Q: A lone phenylalanine sits among the leucines and isoleucines of a site on a histidine kinase from Hyphomicrobiales. How does this 68-residue minibinder meet that surface?

Target: MASTAYAYSLEQDGSNMSKSTAPEVSRYGDQPSHNRPVDLVHLARQSLGDRSLECEILNLFRSQSQLYIDRLARAKSRDERKMAAHTILGSARGIGAWAVAEEAEKVELSGKCAGDLTALRHALDEANAYIGVVLDDA

Starting binder: MIERLLRLIYLLVGPLPVKGVRFILSEEFLEEARREGRPLTPEERAEVVRALREAREEIERERRAEAA

In silico complex, binder last:
Amino acid sequence: MASTAYAYSLEQDGSNMSKSTAPEVSRYGDQPSHNRPVDLVHLARQSLGDRSLECEILNLFRSQSQLYIDRLARAKSRDERKMAAHTILGSARGIGAWAVAEEAEKVELSGKCAGDLTALRHALDEANAYIGVVLDDA
Amino acid sequence: MIERLLRLIYLLVGPLPVKGVRFILSEEFLEEARREGRPLTPEERAEVVRALREAREEIERERRAEAA
Repeated sequence: MASTAYAYSLEQDGSNMSKSTAPEVSRYGDQPSHNRPVDLVHLARQSLGDRSLECEILNLFRSQSQLYIDRLARAKSRDERKMAAHTILGSARGIGAWAVAEEAEKVELSGKCAGDLTALRHALDEANAYIGVVLDDA
Repeated sequence: MIERLLRLIYLLVGPLPVKGVRFILSEEFLEEARREGRPLTPEERAEVVRALREAREEIERERRAEAA
């Protein structure tokens, strides 16, 4: 039995985002709930400020979210769709990708995948592009 | 705190069938870190980094298999 009830206790309470050395790549699209697609202040708190851990965590998120967004698109049942959406939701909340979390929650609550994934894919694309900038590999 | 870090790792990896990282996410590892209240030793941190890299490699292998 997974300990998902345990995981949700890490609720974020709206900490201000702190700017790192990341370029202003997403200035045009940065809006209203947060300055950046990933709340780096939140992430730093979770990773103990360790840059090596932050990098590995962000890399892991990019890989994991791509696996699960593709699984979500191909899900054969409502339960599979719900589990994949829930996985993305938890991961996004964990790193401070709040827009991704918001869209994943909508998908999870709907139990549907067609049409509704456009907004989630967009949010995820923006978050992962931003992560590429933060990691200085884009 | 170490507890927050391990919970974050759990959120990222916990649902995946990546057996190699289950040790660092184990309740025993987490409970000890909570009980001690200490920072990770360099060795423990390296173990976590190695486990995260292993998990990512496994995910990427699975992504490639599913895309084929």

A: Every structure and binding outcome here is computed, and none is measured. From the binder's first helix, L12 nestles against that phenylalanine, target F61, and against target I57, L60 and S91, while binder L8 covers target I57, G94 and I95. The binder's third helix runs along a target helix, forming salt bridges to target D50, E56, R71 and R74. Each mutant is compared with the reference, the best design so far.

Q: What does L12P/R63T do to the starting binder?

A: Predicted binding is weaker. Proline holds none of L12's contacts, T63 only grazes the target where R63 lay against target Q66 and L67, and the pose changes. Proline probably both empties the hydrophobic patch and disturbs the helix, though either edit could contribute.

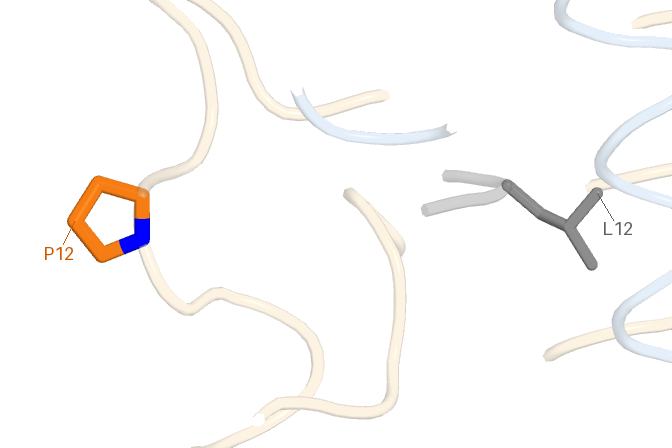
L12P, with the old binder overlaid on the new pose and no target residue near enough to draw; close-ups show old side chains gray, new ones orange and target residues blue. In every panel, a dashed line is a polar contact in that particular model; the description keeps to bonds found in a majority of the models.

Q: And I2L/A55R?

A: That pair is expected to hurt. In the third helix, R55 rests on target L60, which alanine only brushed. But the first helix loosens: position 2 and L5 leave target L48, L11 loses its backbone hydrogen bond to target S91, and L12 leaves target F61.

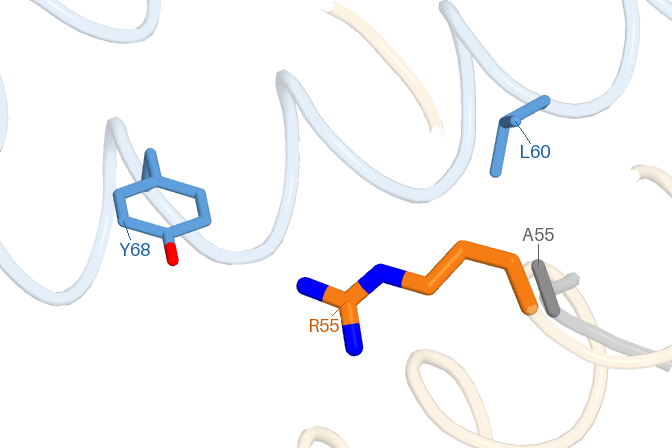
A55R with target L60 and Y68.

Q: How does Y10R/L52Y fare?

A: Predicted binding is much weaker. The mutant cannot be placed reliably, so there are no new contacts to read. Binder Y10 had no lasting target contact, while L52 lay against target E56. A bulkier tyrosine may not fit there, but that is an inference.

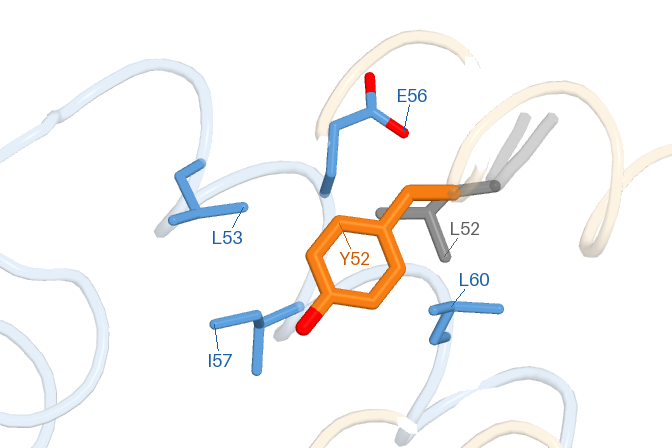
L52Y with target L53, E56, I57 and L60.

Q: What about M1F/R45K/E66L?

A: Together they are expected to hurt. F1 settles on target L48 as binder L5 leaves it, and K45 keeps the salt bridge to target D50. L66 reaches target D70 and R74 but cannot replace glutamate's salt bridges to target R71 and R74, a plausible cost of removing the charge.

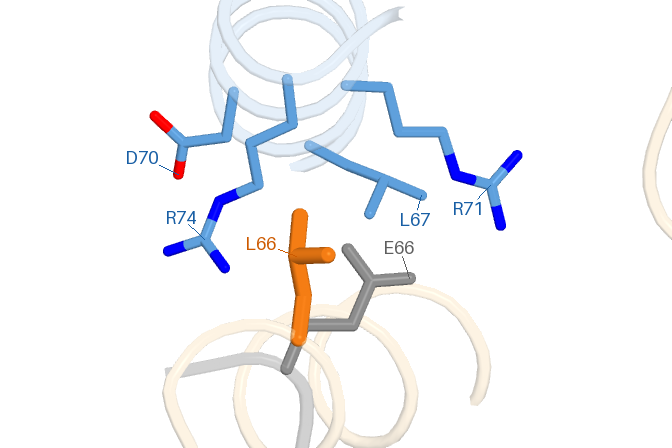
E66L with target L67, D70, R71 and R74.

Q: What happens with L5S/R7F?

A: Binding is predicted to be far weaker. L5 leaned on target L48 and shared a backbone hydrogen bond with target Q46; serine only skims both, perhaps being too small and polar to hold this end of the helix. F7 finds no stable partner, and the pose shifts.

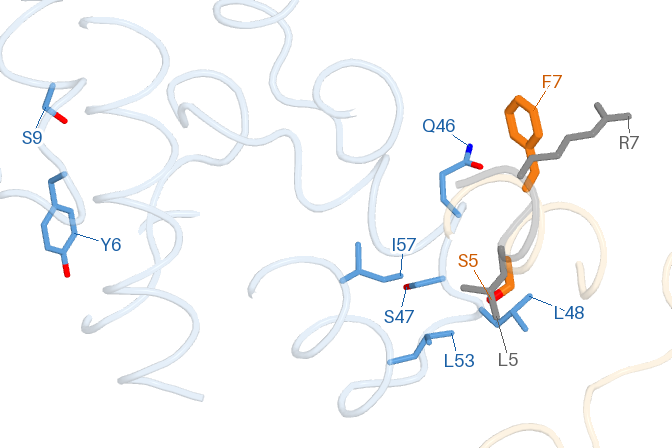
L5S/R7F with target Y6, S9, Q46, S47, L48, L53 and I57.

Q: And M1W/L12Q/R63L?

A: This is expected to hurt badly. W1 meets target L48, L63 retains arginine's neighbours, and Q12 keeps most of leucine's, dropping target I57 but hydrogen bonding to the backbone of target S91. Burying a polar amide beside target L60 and F61 may cost more than that bond returns.

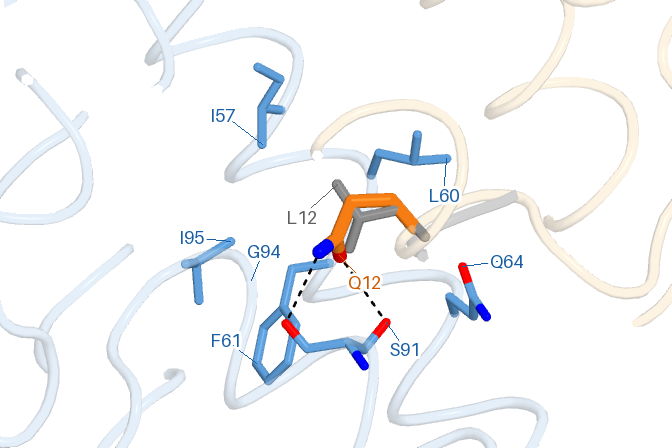
L12Q with target I57, L60, F61, Q64 and S91.

Q: How does I2F/L5H compare?

A: Its predicted binding is weaker. F2 loses isoleucine's faint contact with target L48. H5 keeps the backbone bond to target Q46 but moves from target L48 to S47 and L53. Further along the helix, binder L8 lets go of target Q46, and L11 of target G90 and S91.

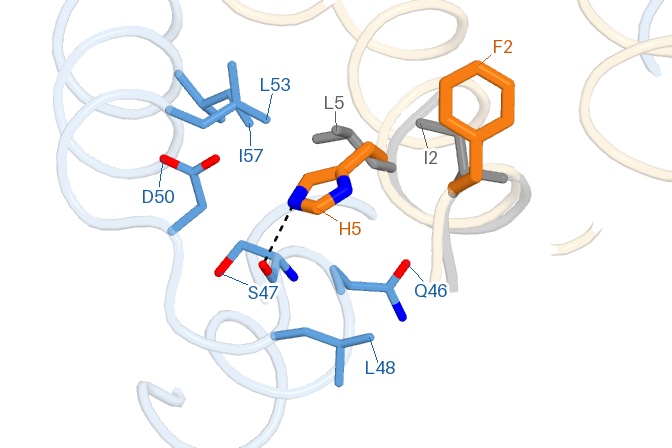
I2F/L5H with target Q46, S47, L48 and L53.

Q: What does L5M/A55I do?

A: It is expected to hurt. I55 sits more fully on target L60 than alanine did, but M5 trades target Q46 and L48 for L53, and binder V13 comes off target L60. Those losses may outweigh the added packing.

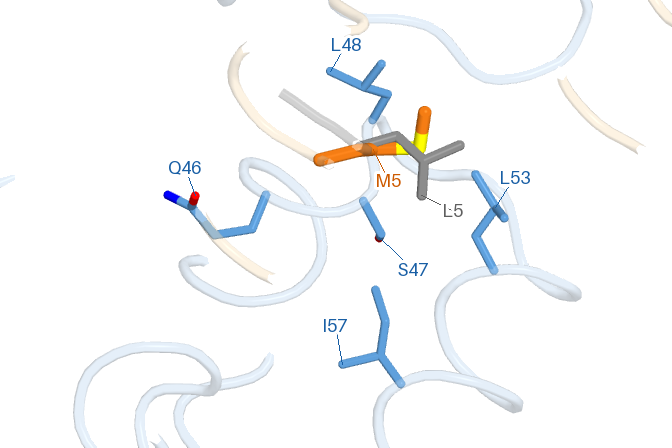
L5M with target Q46, S47, L48, L53 and I57.

Q: And L11A/F29I/V49A?

A: Predicted binding is stronger, and all three edits enter the reference. A11 gives up packing on target G90, keeps the backbone hydrogen bond to target S91 and adds one to target Q64, perhaps because a small side chain lets the helix approach. Position 29, in the second helix, stays off the interface, and A49 loosens valine's contact with target E56. Binder L5 also loses its bond to target Q46, and L12 leaves target I57, so the contacts explain the gain only partly.

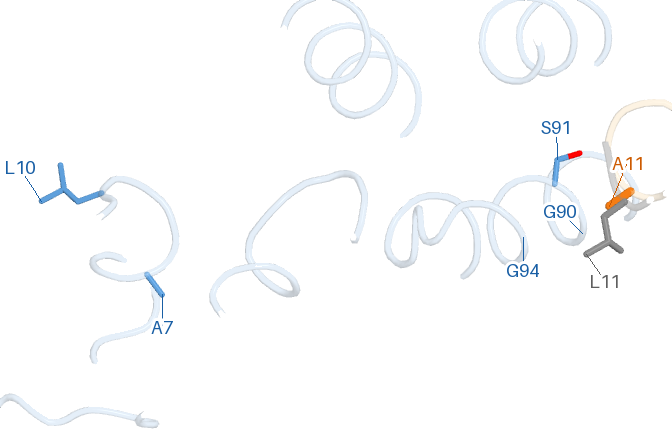
L11A with target A7, L10, G90, S91 and G94.

Q: On that reference, what about R53F/R63Y/E66H?

A: Predicted binding is far weaker, with no trustworthy pose. R53 paired with target E56, and E66 with target R71, while R63 lay on target Q66 and L67. Removing both charge pairs plausibly unmoors the third helix.

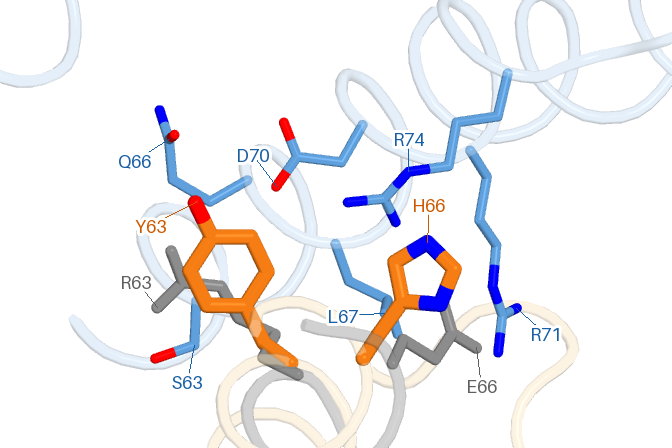
R63Y/E66H overlaid on the earlier design's pose, with target S63, Q66, L67, D70, R71 and R74.

Q: How does L5I/L12F/P15F fare?

A: It is expected to hurt greatly. I5 loses target Q46 and L48, F12 leaves target L60 and F61, and F15 abandons the loop proline's seat on target Y68 and T87. Binder A11's hydrogen bonds go too. The aromatic rings may simply be too large here.

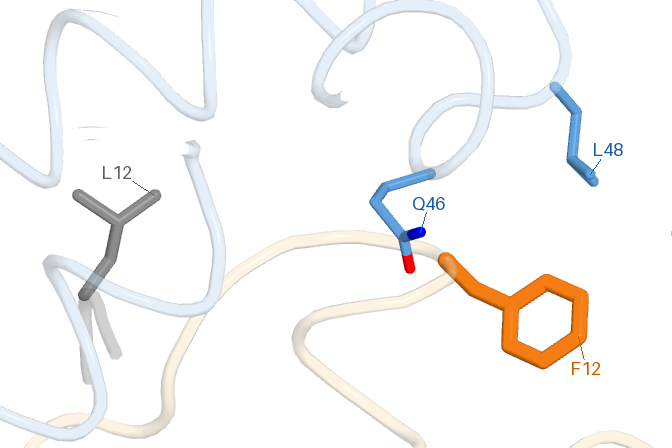
L12F with target Q46 and L48, the old binder overlaid on the new pose.

Q: And L8I/L12I/R53M?

A: Much weaker binding is predicted. I8 loses target Q46, although I12 keeps target L60 and F61 and adds Q64 and S91. M53 still touches target E56 but forms no salt bridge. The missing charge could be responsible, as could isoleucine's branching near the backbone, which suits helices less well than leucine's shape.

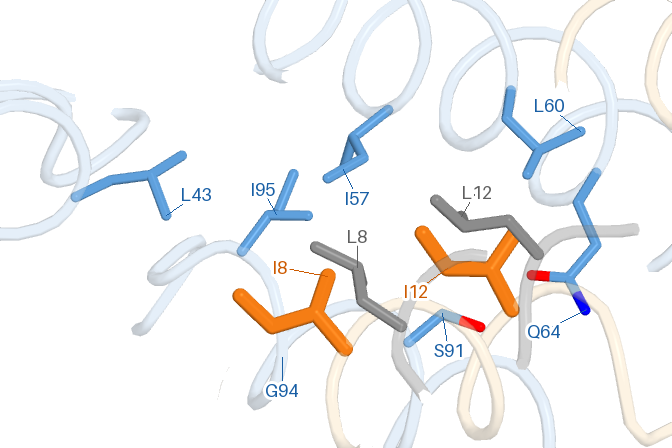
L8I/L12I with target L43, I57, L60, Q64, S91, G94 and I95.

Q: What does P15L/E60T do?

A: Predicted binding weakens sharply. L15 exchanges proline's packing on target Y68 and T87 for a backbone hydrogen bond to the latter, and T60 loses glutamate's hydrogen bond to target S63. Binder L8, L12 and L16 gain contacts, which suggests that loop stiffness or glutamate's reach matters more.

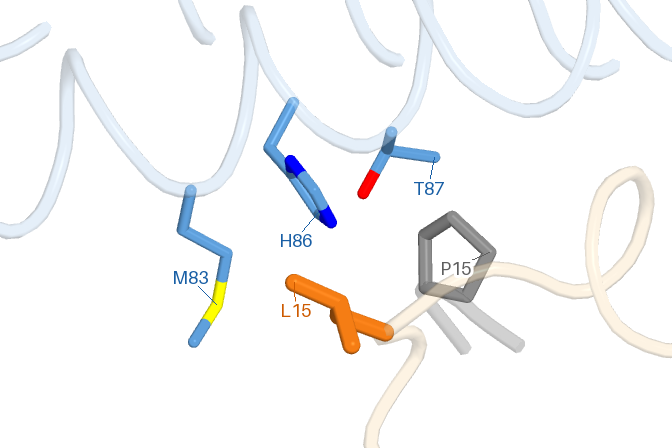
P15L with target M83, H86 and T87, the old binder overlaid on the new pose.

Q: What about R56V/R63Y?

A: The pair is expected to hurt. V56 stays on target N59 and L60, and Y63 stays on target Q66 and L67, adding a hydrogen bond to target D70. These contacts do not explain the decline, and changes elsewhere are mixed.

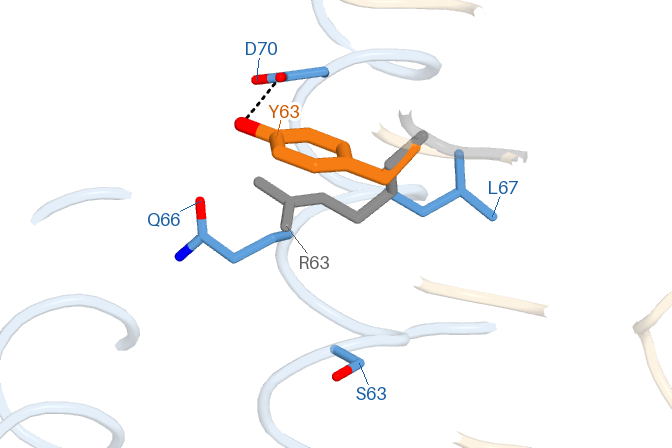
R63Y with target S63, Q66, L67 and D70.

Q: And S26A/A55V?

A: These edits are expected to help, and both join the reference. Position 26, in the second helix, has no lasting target contact either way, while V55 presses on target L60, which alanine scarcely reached. That hydrophobic fit is the likelier cause, though it is not isolated. Arginine and isoleucine reach the same leucine in mutants predicted to be weaker, so size or the accompanying edits may matter.

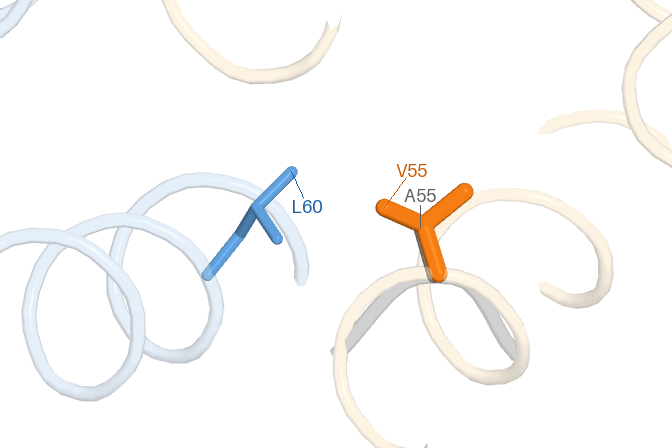
A55V with target L60.

Q: How does M1W/E60S compare?

A: Predicted binding is much weaker. W1 lies on target L48, which methionine only grazed, but S60 loses both the packing and the hydrogen bond with target S63. Like threonine, serine is probably too short to span the gap.

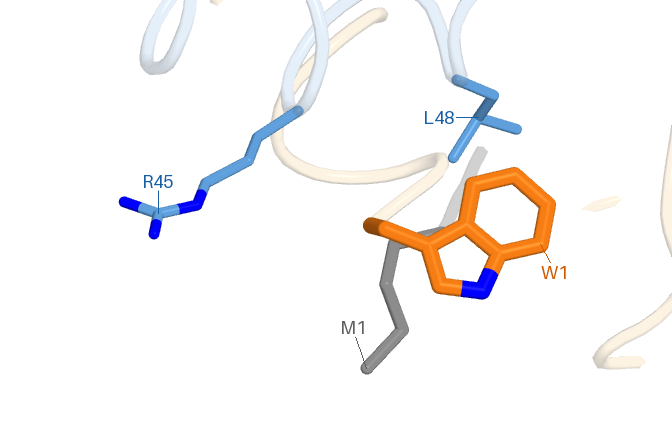
M1W with target R45 and L48.

Q: Which design comes out best overall?

A: The one carrying L11A/S26A/F29I/V49A/A55V. Its predicted binding is far stronger than the starting binder's, and its interface is modelled with confidence.

Final binder: MIERLLRLIYALVGPLPVKGVRFILAEEILEEARREGRPLTPEERAEVARALREVREEIERERRAEAA

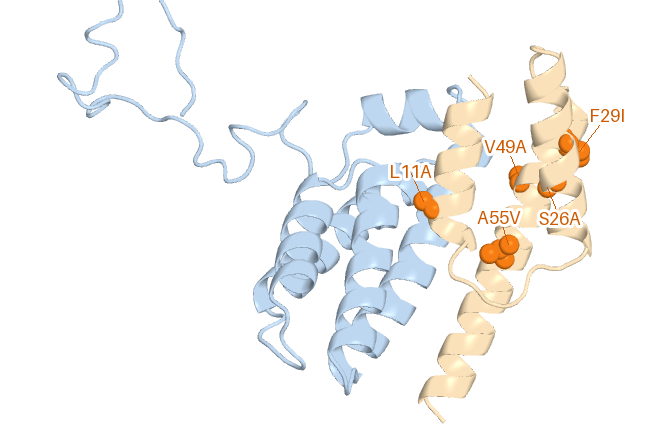
The final complex, with the target pale blue, the binder pale orange and side chains that differ from the start as orange spheres.

Q: What does this target want from a binder?

A: Since the edits come in groups, the lessons for single positions are inferences. The predictions favor leucines at binder positions 8 and 12 against the hydrophobic patch around target I57 and F61, with leucine retained at 5, a small residue at 11 and proline at 15. Along the binder's third helix, they favor aliphatic side chains at 48, 52, 55 and 59, including valine against target L60. Around these belong long polar side chains: binder R45 and R53 opposite target D50 and E56, binder E60 reaching target S63, and binder E62 and E66 opposite target R71.

They disfavor proline, polar or aromatic residues at binder position 12, shortening E60, and removing the charges at 53 and 66. Bulky aromatics at position 1 add contact, but appear only in mutants with weaker predicted binding.